# Minibinder variants against a Nocardia resolvase/invertase-type recombinase

The target is a resolvase/invertase-type recombinase catalytic domain-containing protein from Nocardia.

Target sequence: MTKLLPLAYGYLRMDLVDDGDRAEQQITQAAQHLGFQMAAVFREHSPETIVPTAYLDLVCECCRADAHTVIAAPGHLSGMTVPQTVLLDMLATRARAHVREVTL

Starting minibinder: GPSIQEKIKVEEDTPKAVRAEGKKIADKTKEEVLKKFGLRVVVAFGNDSAGWWDSVLSDEDGRKYALLFYVDENDVYNIVLQER

Folding the sequences together gives this model.
Amino acid sequence: MTKLLPLAYGYLRMDLVDDGDRAEQQITQAAQHLGFQMAAVFREHSPETIVPTAYLDLVCECCRADAHTVIAAPGHLSGMTVPQTVLLDMLATRARAHVREVTL
Amino acid sequence: GPSIQEKIKVEEDTPKAVRAEGKKIADKTKEEVLKKFGLRVVVAFGNDSAGWWDSVLSDEDGRKYALLFYVDENDVYNIVLQER
């Protein structure tokens, strides 16, 4: 019988990757290597928006699903209008979750 | 739909005082936004010590909005209302 793996969610800034489908495949594989089941990947398409809507939806989903790990590529939570420290604290506060950065 | 993007410099001497004043501004602004645009709170969350507050708001048609308050690295208070 296969043991159920803990859930992880992915986050990708589409403006920072050349091929979104490949990047999603890469972080999904990274999640598997880290011992997680990748439940979904949230794609941020509007990097200049003041509110990173995909990230906020990700936080809500982690809270709903009781998931505590987000897999992201390096730098994908940096450089947006909302500071990275605020984004990370939202995730920690609402979902008791943290980001693991994996190189693509 | 309605949108807001404003910056306010809070004139306080310590980060803790900046966040406390920001909390007051956030609460007052939220009340004003709800009344002005006919919105209601679906869910709200925040961290007073870290200086951010996020509300999901809804209008009567079920359209959702983010009302986000946060203090940035320059102690400038940011107020954002944006359709989700």

All structures and binding outcomes here are predictions from computed models, not measurements.

## 1. p.Val43Asp

Val43, on the binder's second strand, has no stable contact with the target. With aspartate in its place, computed binding goes up sharply, and this mutant becomes the baseline. Asp43 forms a salt bridge with target Arg94, so the gain probably comes from giving that positive charge a negative partner.

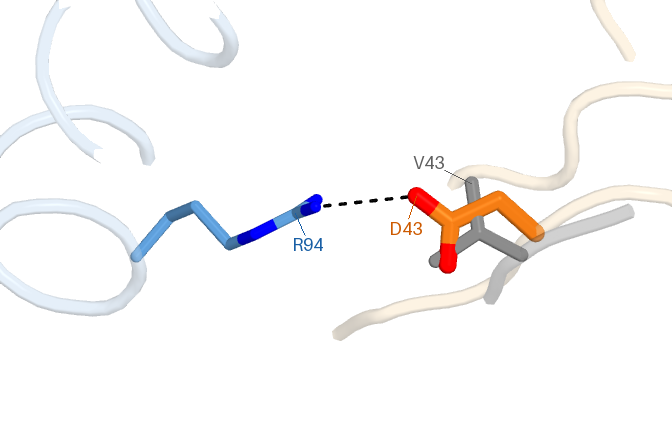
Close-up of p.Val43Asp and target Arg94, with the old side chain in gray, the new one in orange and the target in blue. Each close-up shows one of several predicted models, with close polar atoms joined by dashes; the text goes by what most predictions agree on, which may be fewer bonds.

## 2. p.Phe45Glu

Phe45, on the same binder strand, lies against target Arg94. The mutant ranks far lower and is dropped. Glu45 touches target Thr93 and Arg94, but it is binder Asp54 that gains a salt bridge to the arginine, while binder Leu68 loses target Met90. The aromatic ring may cover Arg94 in a way that another acid cannot.

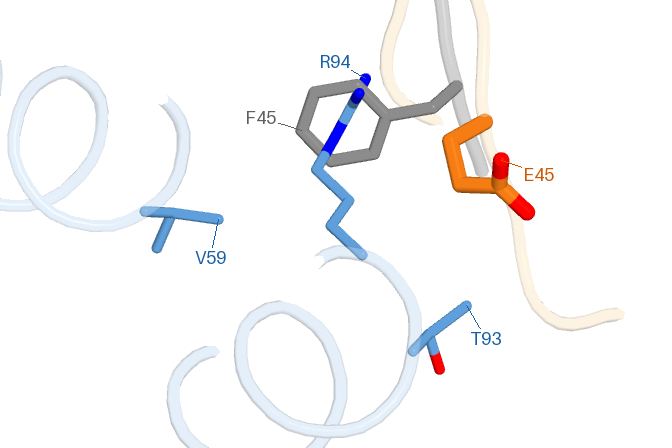
The p.Phe45Glu site with target Val59, Thr93 and Arg94.

## 3. p.Asp54Leu

Asp54, on the binder's third strand, only grazes target Leu56. The substitution is predicted to be advantageous and joins the baseline. Leu54 packs against that leucine, and binder Ala66 and Leu68 now reach target Val51. A nonpolar side chain likely suits this hydrophobic patch better than a carboxylate, which is costly to shield from water.

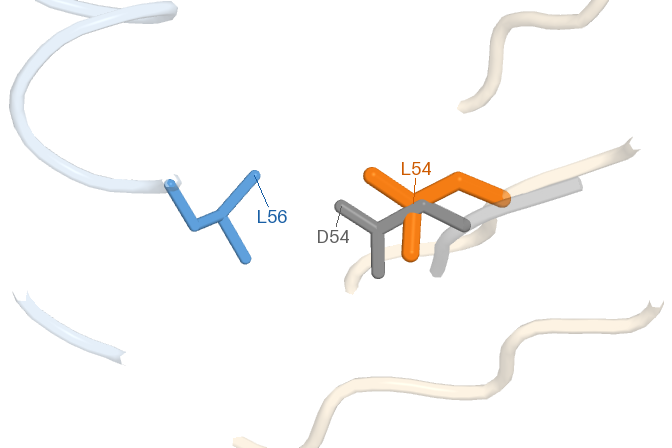
Binder p.Asp54Leu beside target Leu56.

## 4. p.Val56Gln

Binder Val56, further along the third strand, makes no lasting target contact. The mutant is predicted to bind more tightly, so Gln56 is carried forward. The glutamine just brushes target Cys60, and binder Ala66 and Arg84 lose their packing on target Val51 and Leu56, respectively. These contacts do not explain the gain.

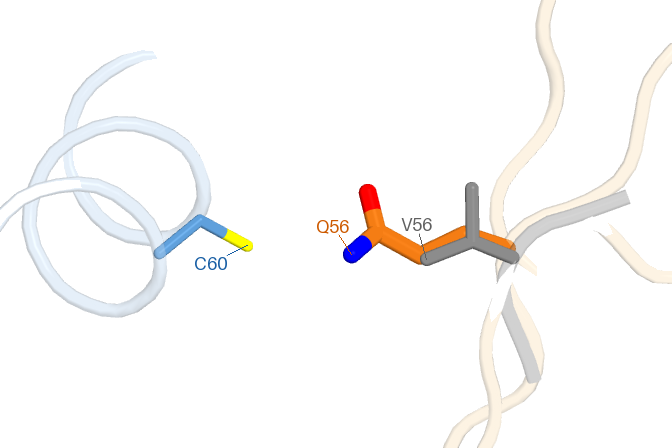
Binder p.Val56Gln with target Cys60.

## 5. p.Val80Ile

Val80, on the binder's fifth strand, rests on Ile50 and Val51 in a target loop. Computed binding is essentially unchanged, and the baseline keeps valine. Ile80 touches the same residues, and binder Tyr70 gains a hydrogen bond to the backbone of target Thr81. The extra carbon seems to fit without adding much.

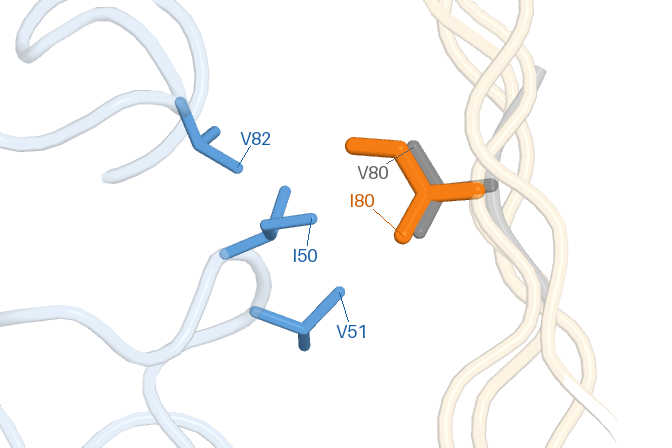
The p.Val80Ile site with target Ile50, Val51 and Val82.

## 6. p.Phe45Glu

This substitution is now made in a baseline carrying Leu54 and Gln56, where binder Phe45 contacts target Val59 as well as Arg94. It is predicted to be severely damaging, and Phe45 stays. Glu45 again lies against target Thr93 and Arg94, and binder Leu68 again loses target Met90. Since Asp54 is gone, repulsion from that binder residue cannot be the whole explanation, and loss of the ring's packing is a likely contributor.

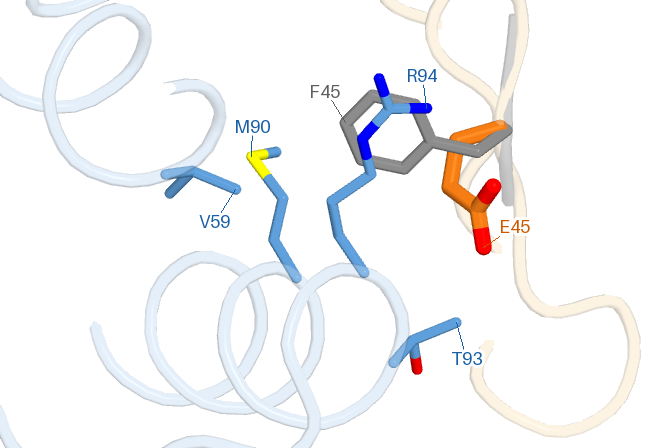
View of p.Phe45Glu with target Val59, Met90, Thr93 and Arg94.

## 7. p.Gln82Tyr

Gln82, on the binder's fifth strand, hydrogen-bonds to the backbone of target Ile50 and Val51 and also packs against Val51. The mutant is predicted to bind more weakly and is set aside. Tyr82 touches both residues but makes neither hydrogen bond, and binder Leu68 loses target Met90. Ring packing apparently cannot replace an amide matched to the loop's exposed backbone.

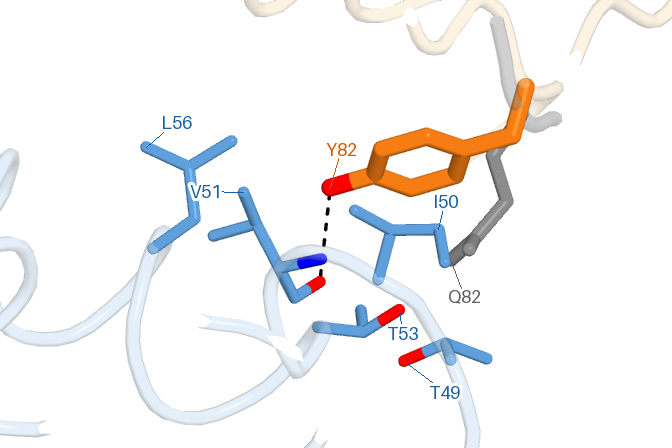
Binder p.Gln82Tyr among target Thr49, Ile50, Val51, Thr53 and Leu56.

## 8. p.Phe45Gln

A neutral amide replaces the binder ring that sits against target Val59 and Arg94. Computed binding goes down, and the baseline stands. Gln45 keeps Arg94 but loses Val59, and new hydrogen bonds from binder Asn47 and Tyr70 do not make up the difference. The drop is smaller than with glutamate, suggesting that removing the ring has one cost and adding a charge another.

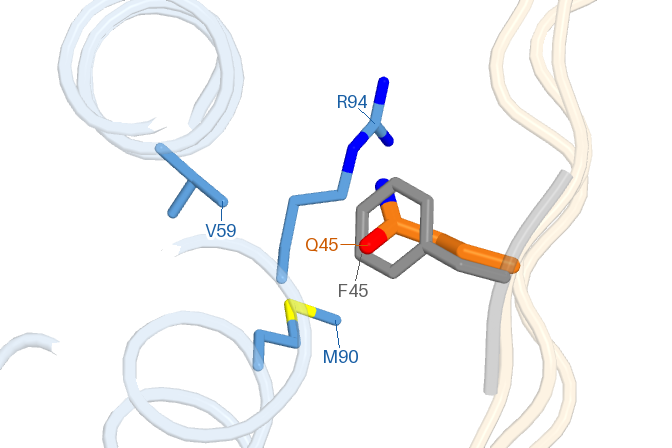
The p.Phe45Gln site with target Val59, Met90 and Arg94.

## 9. p.Tyr70Ile

Tyr70, on the binder's fourth strand, covers target Val82, Pro83 and Val86, where a loop meets a helix. The mutant ranks lower and is not kept. Ile70 holds both valines but misses the proline, and binder Val80 loses target Val51, although some packing is gained elsewhere. Aromatic rings often stack well on proline, and isoleucine is probably too short to span this patch.

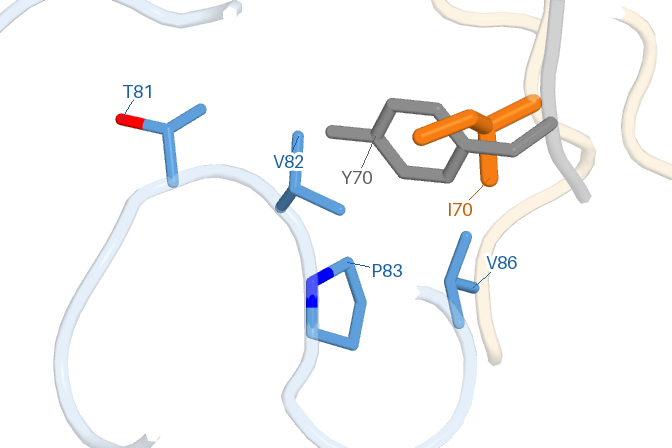
View of p.Tyr70Ile with target Thr81, Val82, Pro83 and Val86.

## 10. p.Ala50Arg

Ala50 sits in a binder loop, in marginal contact with target Asp89. The substitution is predicted to be tolerated, with no clear gain, and alanine remains. Arg50 packs against Asp89 and forms a salt bridge with it. Restraining and partly desolvating a long, flexible side chain may cost about as much as this charge pair returns.

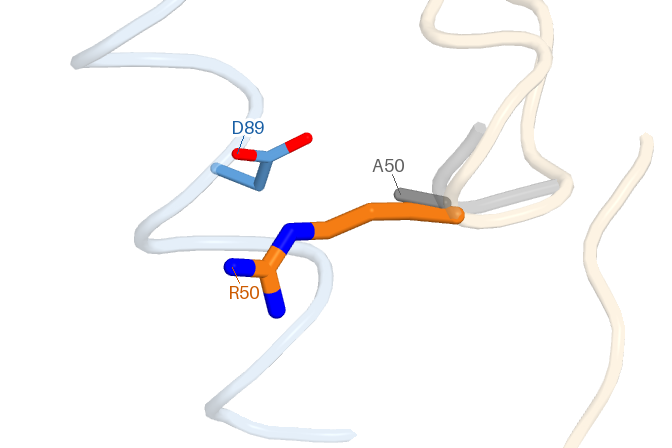
Binder p.Ala50Arg beside target Asp89.

## 11. p.Asp43Phe

Binder Asp43 forms the salt bridge to target Arg94. With phenylalanine there, computed binding goes down, so aspartate is retained. Phe43 packs against target Cys60 instead, and the bridge disappears. Both valine and phenylalanine rank below aspartate, which suggests that charge pairing matters more here than nonpolar bulk.

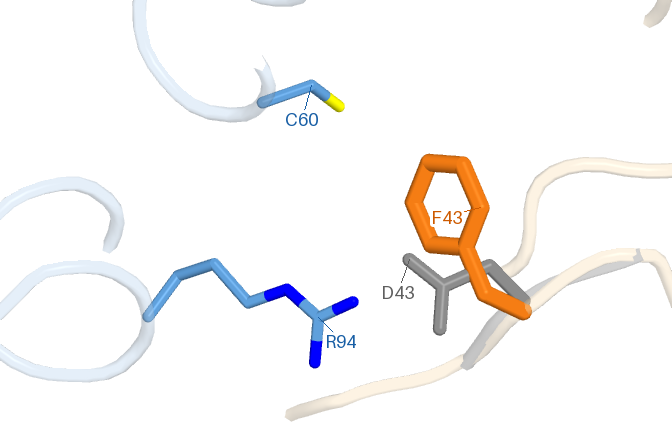
The p.Asp43Phe site with target Cys60 and Arg94.

## 12. p.Asn47Leu

Asn47, on the binder's second strand, hydrogen-bonds to target Asp89. The substitution is predicted to be damaging and is discarded. Leu47 makes only glancing contact with target Asp89 and Thr93. Leucine is close to asparagine in size but has no side-chain donor, so the missing hydrogen bond is the likely cause.

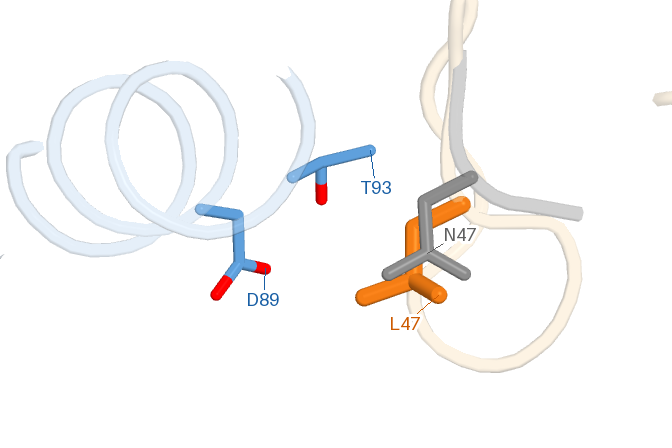
View of p.Asn47Leu with target Asp89 and Thr93.

## 13. p.Gln5Asn

Gln5, on the binder's first strand, leans on target Ile50. The mutant ranks about level with the baseline, which keeps glutamine. Asn5 still reaches Ile50, though binder Val80 loses target Val51. The exact length of this amide side chain appears to matter little.

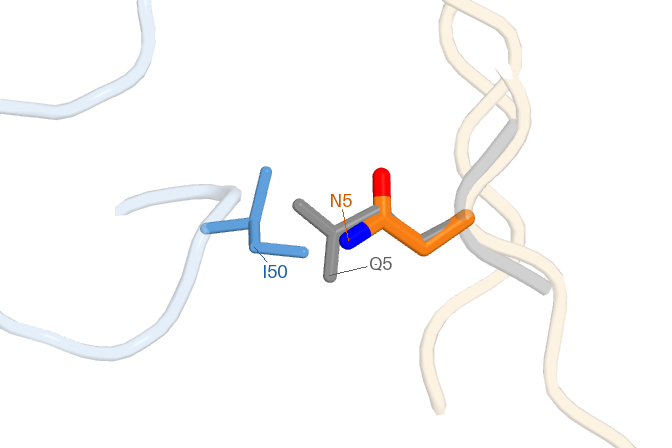
Binder p.Gln5Asn beside target Ile50.

## 14. p.Leu68Gln

Leu68, on the binder's fourth strand, nestles among target Val51, Val82 and Met90. The mutant is predicted to bind much more weakly, and leucine stays. Gln68 touches target Ile50 and Val51 but gives up Val82 and Met90. Binder Gln5, Val80 and Gln82 also lose contacts with the target's Ile50–Val51 loop. A polar amide in this hydrophobic cluster probably both packs poorly and unsettles its neighbors.

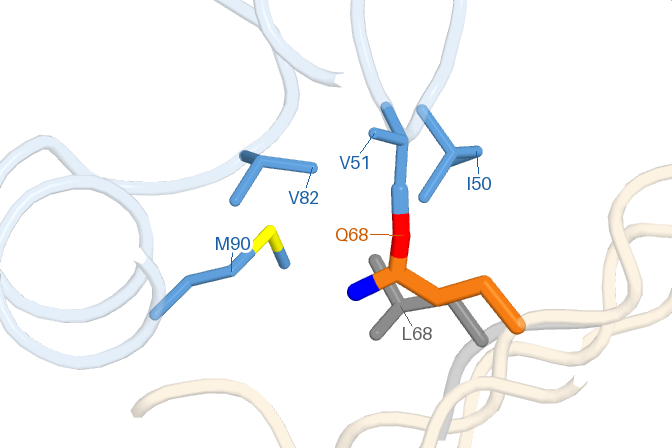
The p.Leu68Gln site with target Ile50, Val51, Val82 and Met90.

## 15. p.Phe45Lys/p.Val80Leu

Binder Phe45 contacts target Val59 and Arg94, while binder Val80 contacts target Ile50 and Val51. Computed binding goes down steeply, and neither substitution is kept. Lys45 retains only Arg94, Leu80 retains only Ile50, and binder Leu68 also loses Val51. Trading the ring for a positive charge beside an arginine is a plausible cause, in line with the other position 45 mutants, but the share due to Leu80 is unknown.

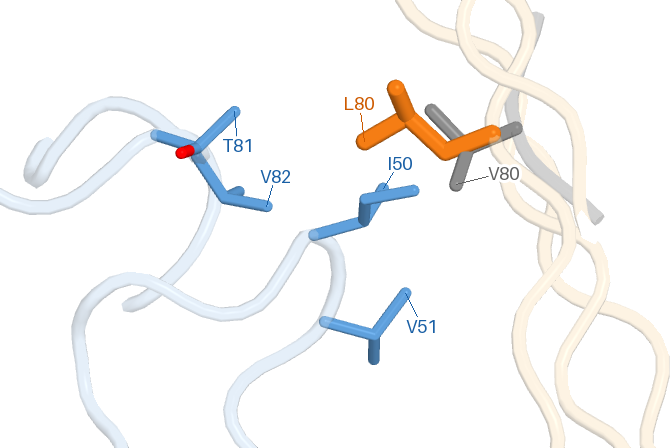
The p.Val80Leu substitution with target Ile50, Val51, Thr81 and Val82.

## 16. p.Ala66Val/p.Arg84Lys

Ala66, on the binder's fourth strand, scarcely reaches target Val51 and Leu56. Arg84, at the binder's C terminus, forms a salt bridge with target Asp57. The double mutant ranks higher and becomes the baseline. Val66 packs against both hydrophobic residues, and Lys84 keeps the bridge while adding contact with target Thr53. Binder Leu54 also gains target Met90, and binder Gln56 gains target Leu56. Better filling of the space at position 66 could explain the gain, but neither substitution is tested alone.

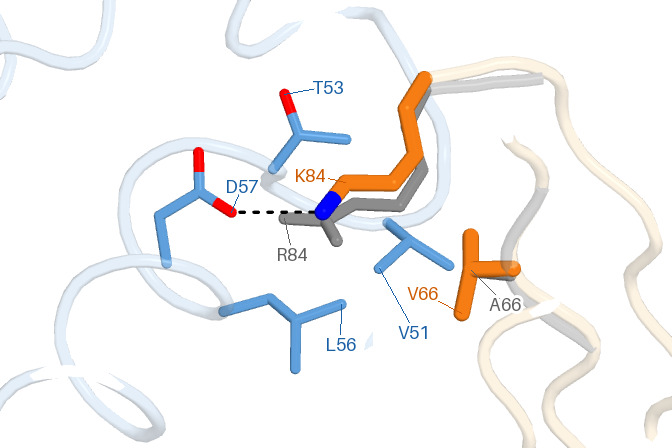
View of p.Ala66Val/p.Arg84Lys with target Val51, Thr53, Leu56 and Asp57.

## 17. p.Leu54Ile/p.Leu68Phe

Binder Leu54 lies against target Leu56 and Met90, and binder Leu68 against target Val51, Val82 and Met90. The pair is predicted to be damaging, so both leucines remain. Ile54 loses Met90, Phe68 keeps the same partners as before, and binder Tyr70 loses target Val86. Both new residues are hydrophobic, which points to shape as the problem, though either could be responsible.

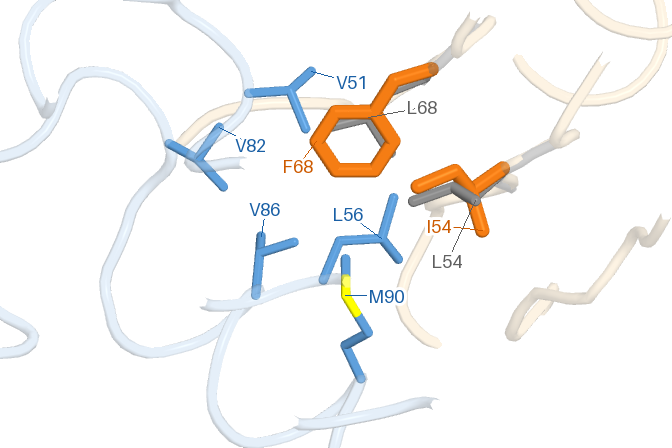
Binder p.Leu54Ile/p.Leu68Phe among target Val51, Leu56, Val82, Val86 and Met90.

## 18. p.Gln56Phe/p.Leu68Ile

Binder Gln56 touches target Leu56, and binder Leu68 spans target Val51, Val82 and Met90. The mutant is predicted to bind more weakly and is not adopted. Phe56 packs against target Leu56 and Cys60, while Ile68 loses Val51, which binder Val80 regains. A poorer fit of the β-branched isoleucine may outweigh the added packing, but the two effects cannot be separated.

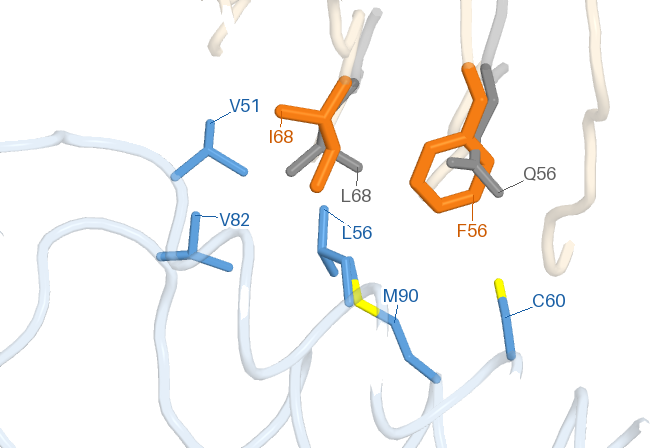
View of p.Gln56Phe/p.Leu68Ile with target Val51, Leu56, Cys60, Val82 and Met90.

## The resulting design

Mutant 16 is the best overall. It carries p.Val43Asp/p.Asp54Leu/p.Val56Gln/p.Ala66Val/p.Arg84Lys, ranks far higher than the starting design and has a confidently predicted interface.

Final sequence: GPSIQEKIKVEEDTPKAVRAEGKKIADKTKEEVLKKFGLRVVDAFGNDSAGWWLSQLSDEDGRKYVLLFYVDENDVYNIVLQEK

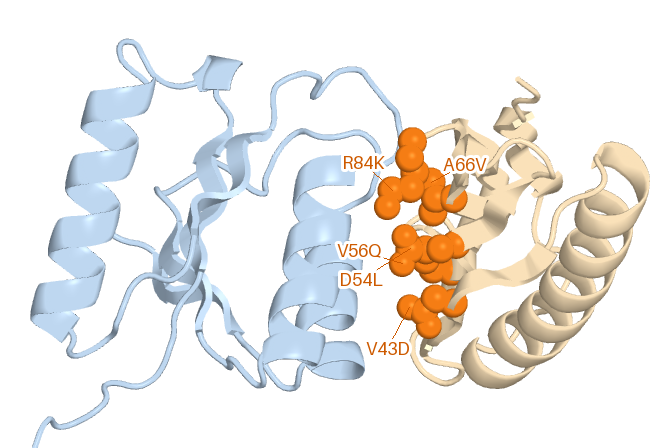
The whole final complex, with the target in pale blue, the binder in pale orange and side chains that differ from the start as orange spheres.

## What this target wants from a binder

The predictions favor a β-sheet face with a closely fitted hydrophobic center. Binder Leu54, Val66 and Leu68 together cover target Val51, Leu56, Val82 and Met90. Aromatic rings are preferred at binder position 45, against target Arg94, and at 70, across target Val82, Pro83 and Val86. Binder Trp52 contacts target Val86, Asp89, Met90 and Thr93 in both the starting and final designs, but no mutant tests its contribution.

Around this center, the models favor polar side chains with specific partners: an acid at binder position 43 for target Arg94, an amide at 47 for target Asp89, and an amide at 82 for the backbone of target Ile50 and Val51. Either lysine or arginine at binder position 84 pairs with target Asp57. Glutamine outranks valine at binder position 56, for reasons that remain unclear.

The predictions argue against polar or charged residues at binder positions 45 and 68, aspartate at 54, and exchanging the polar contacts at 43, 47 or 82 for nonpolar bulk. Even hydrophobic replacements for binder Leu68 rank lower, though they are tested only alongside other substitutions. Conservative changes at binder positions 5 and 80 (asparagine and isoleucine) and an added salt bridge from binder position 50 leave computed binding about the same, so a new contact alone is no assurance of a higher rank.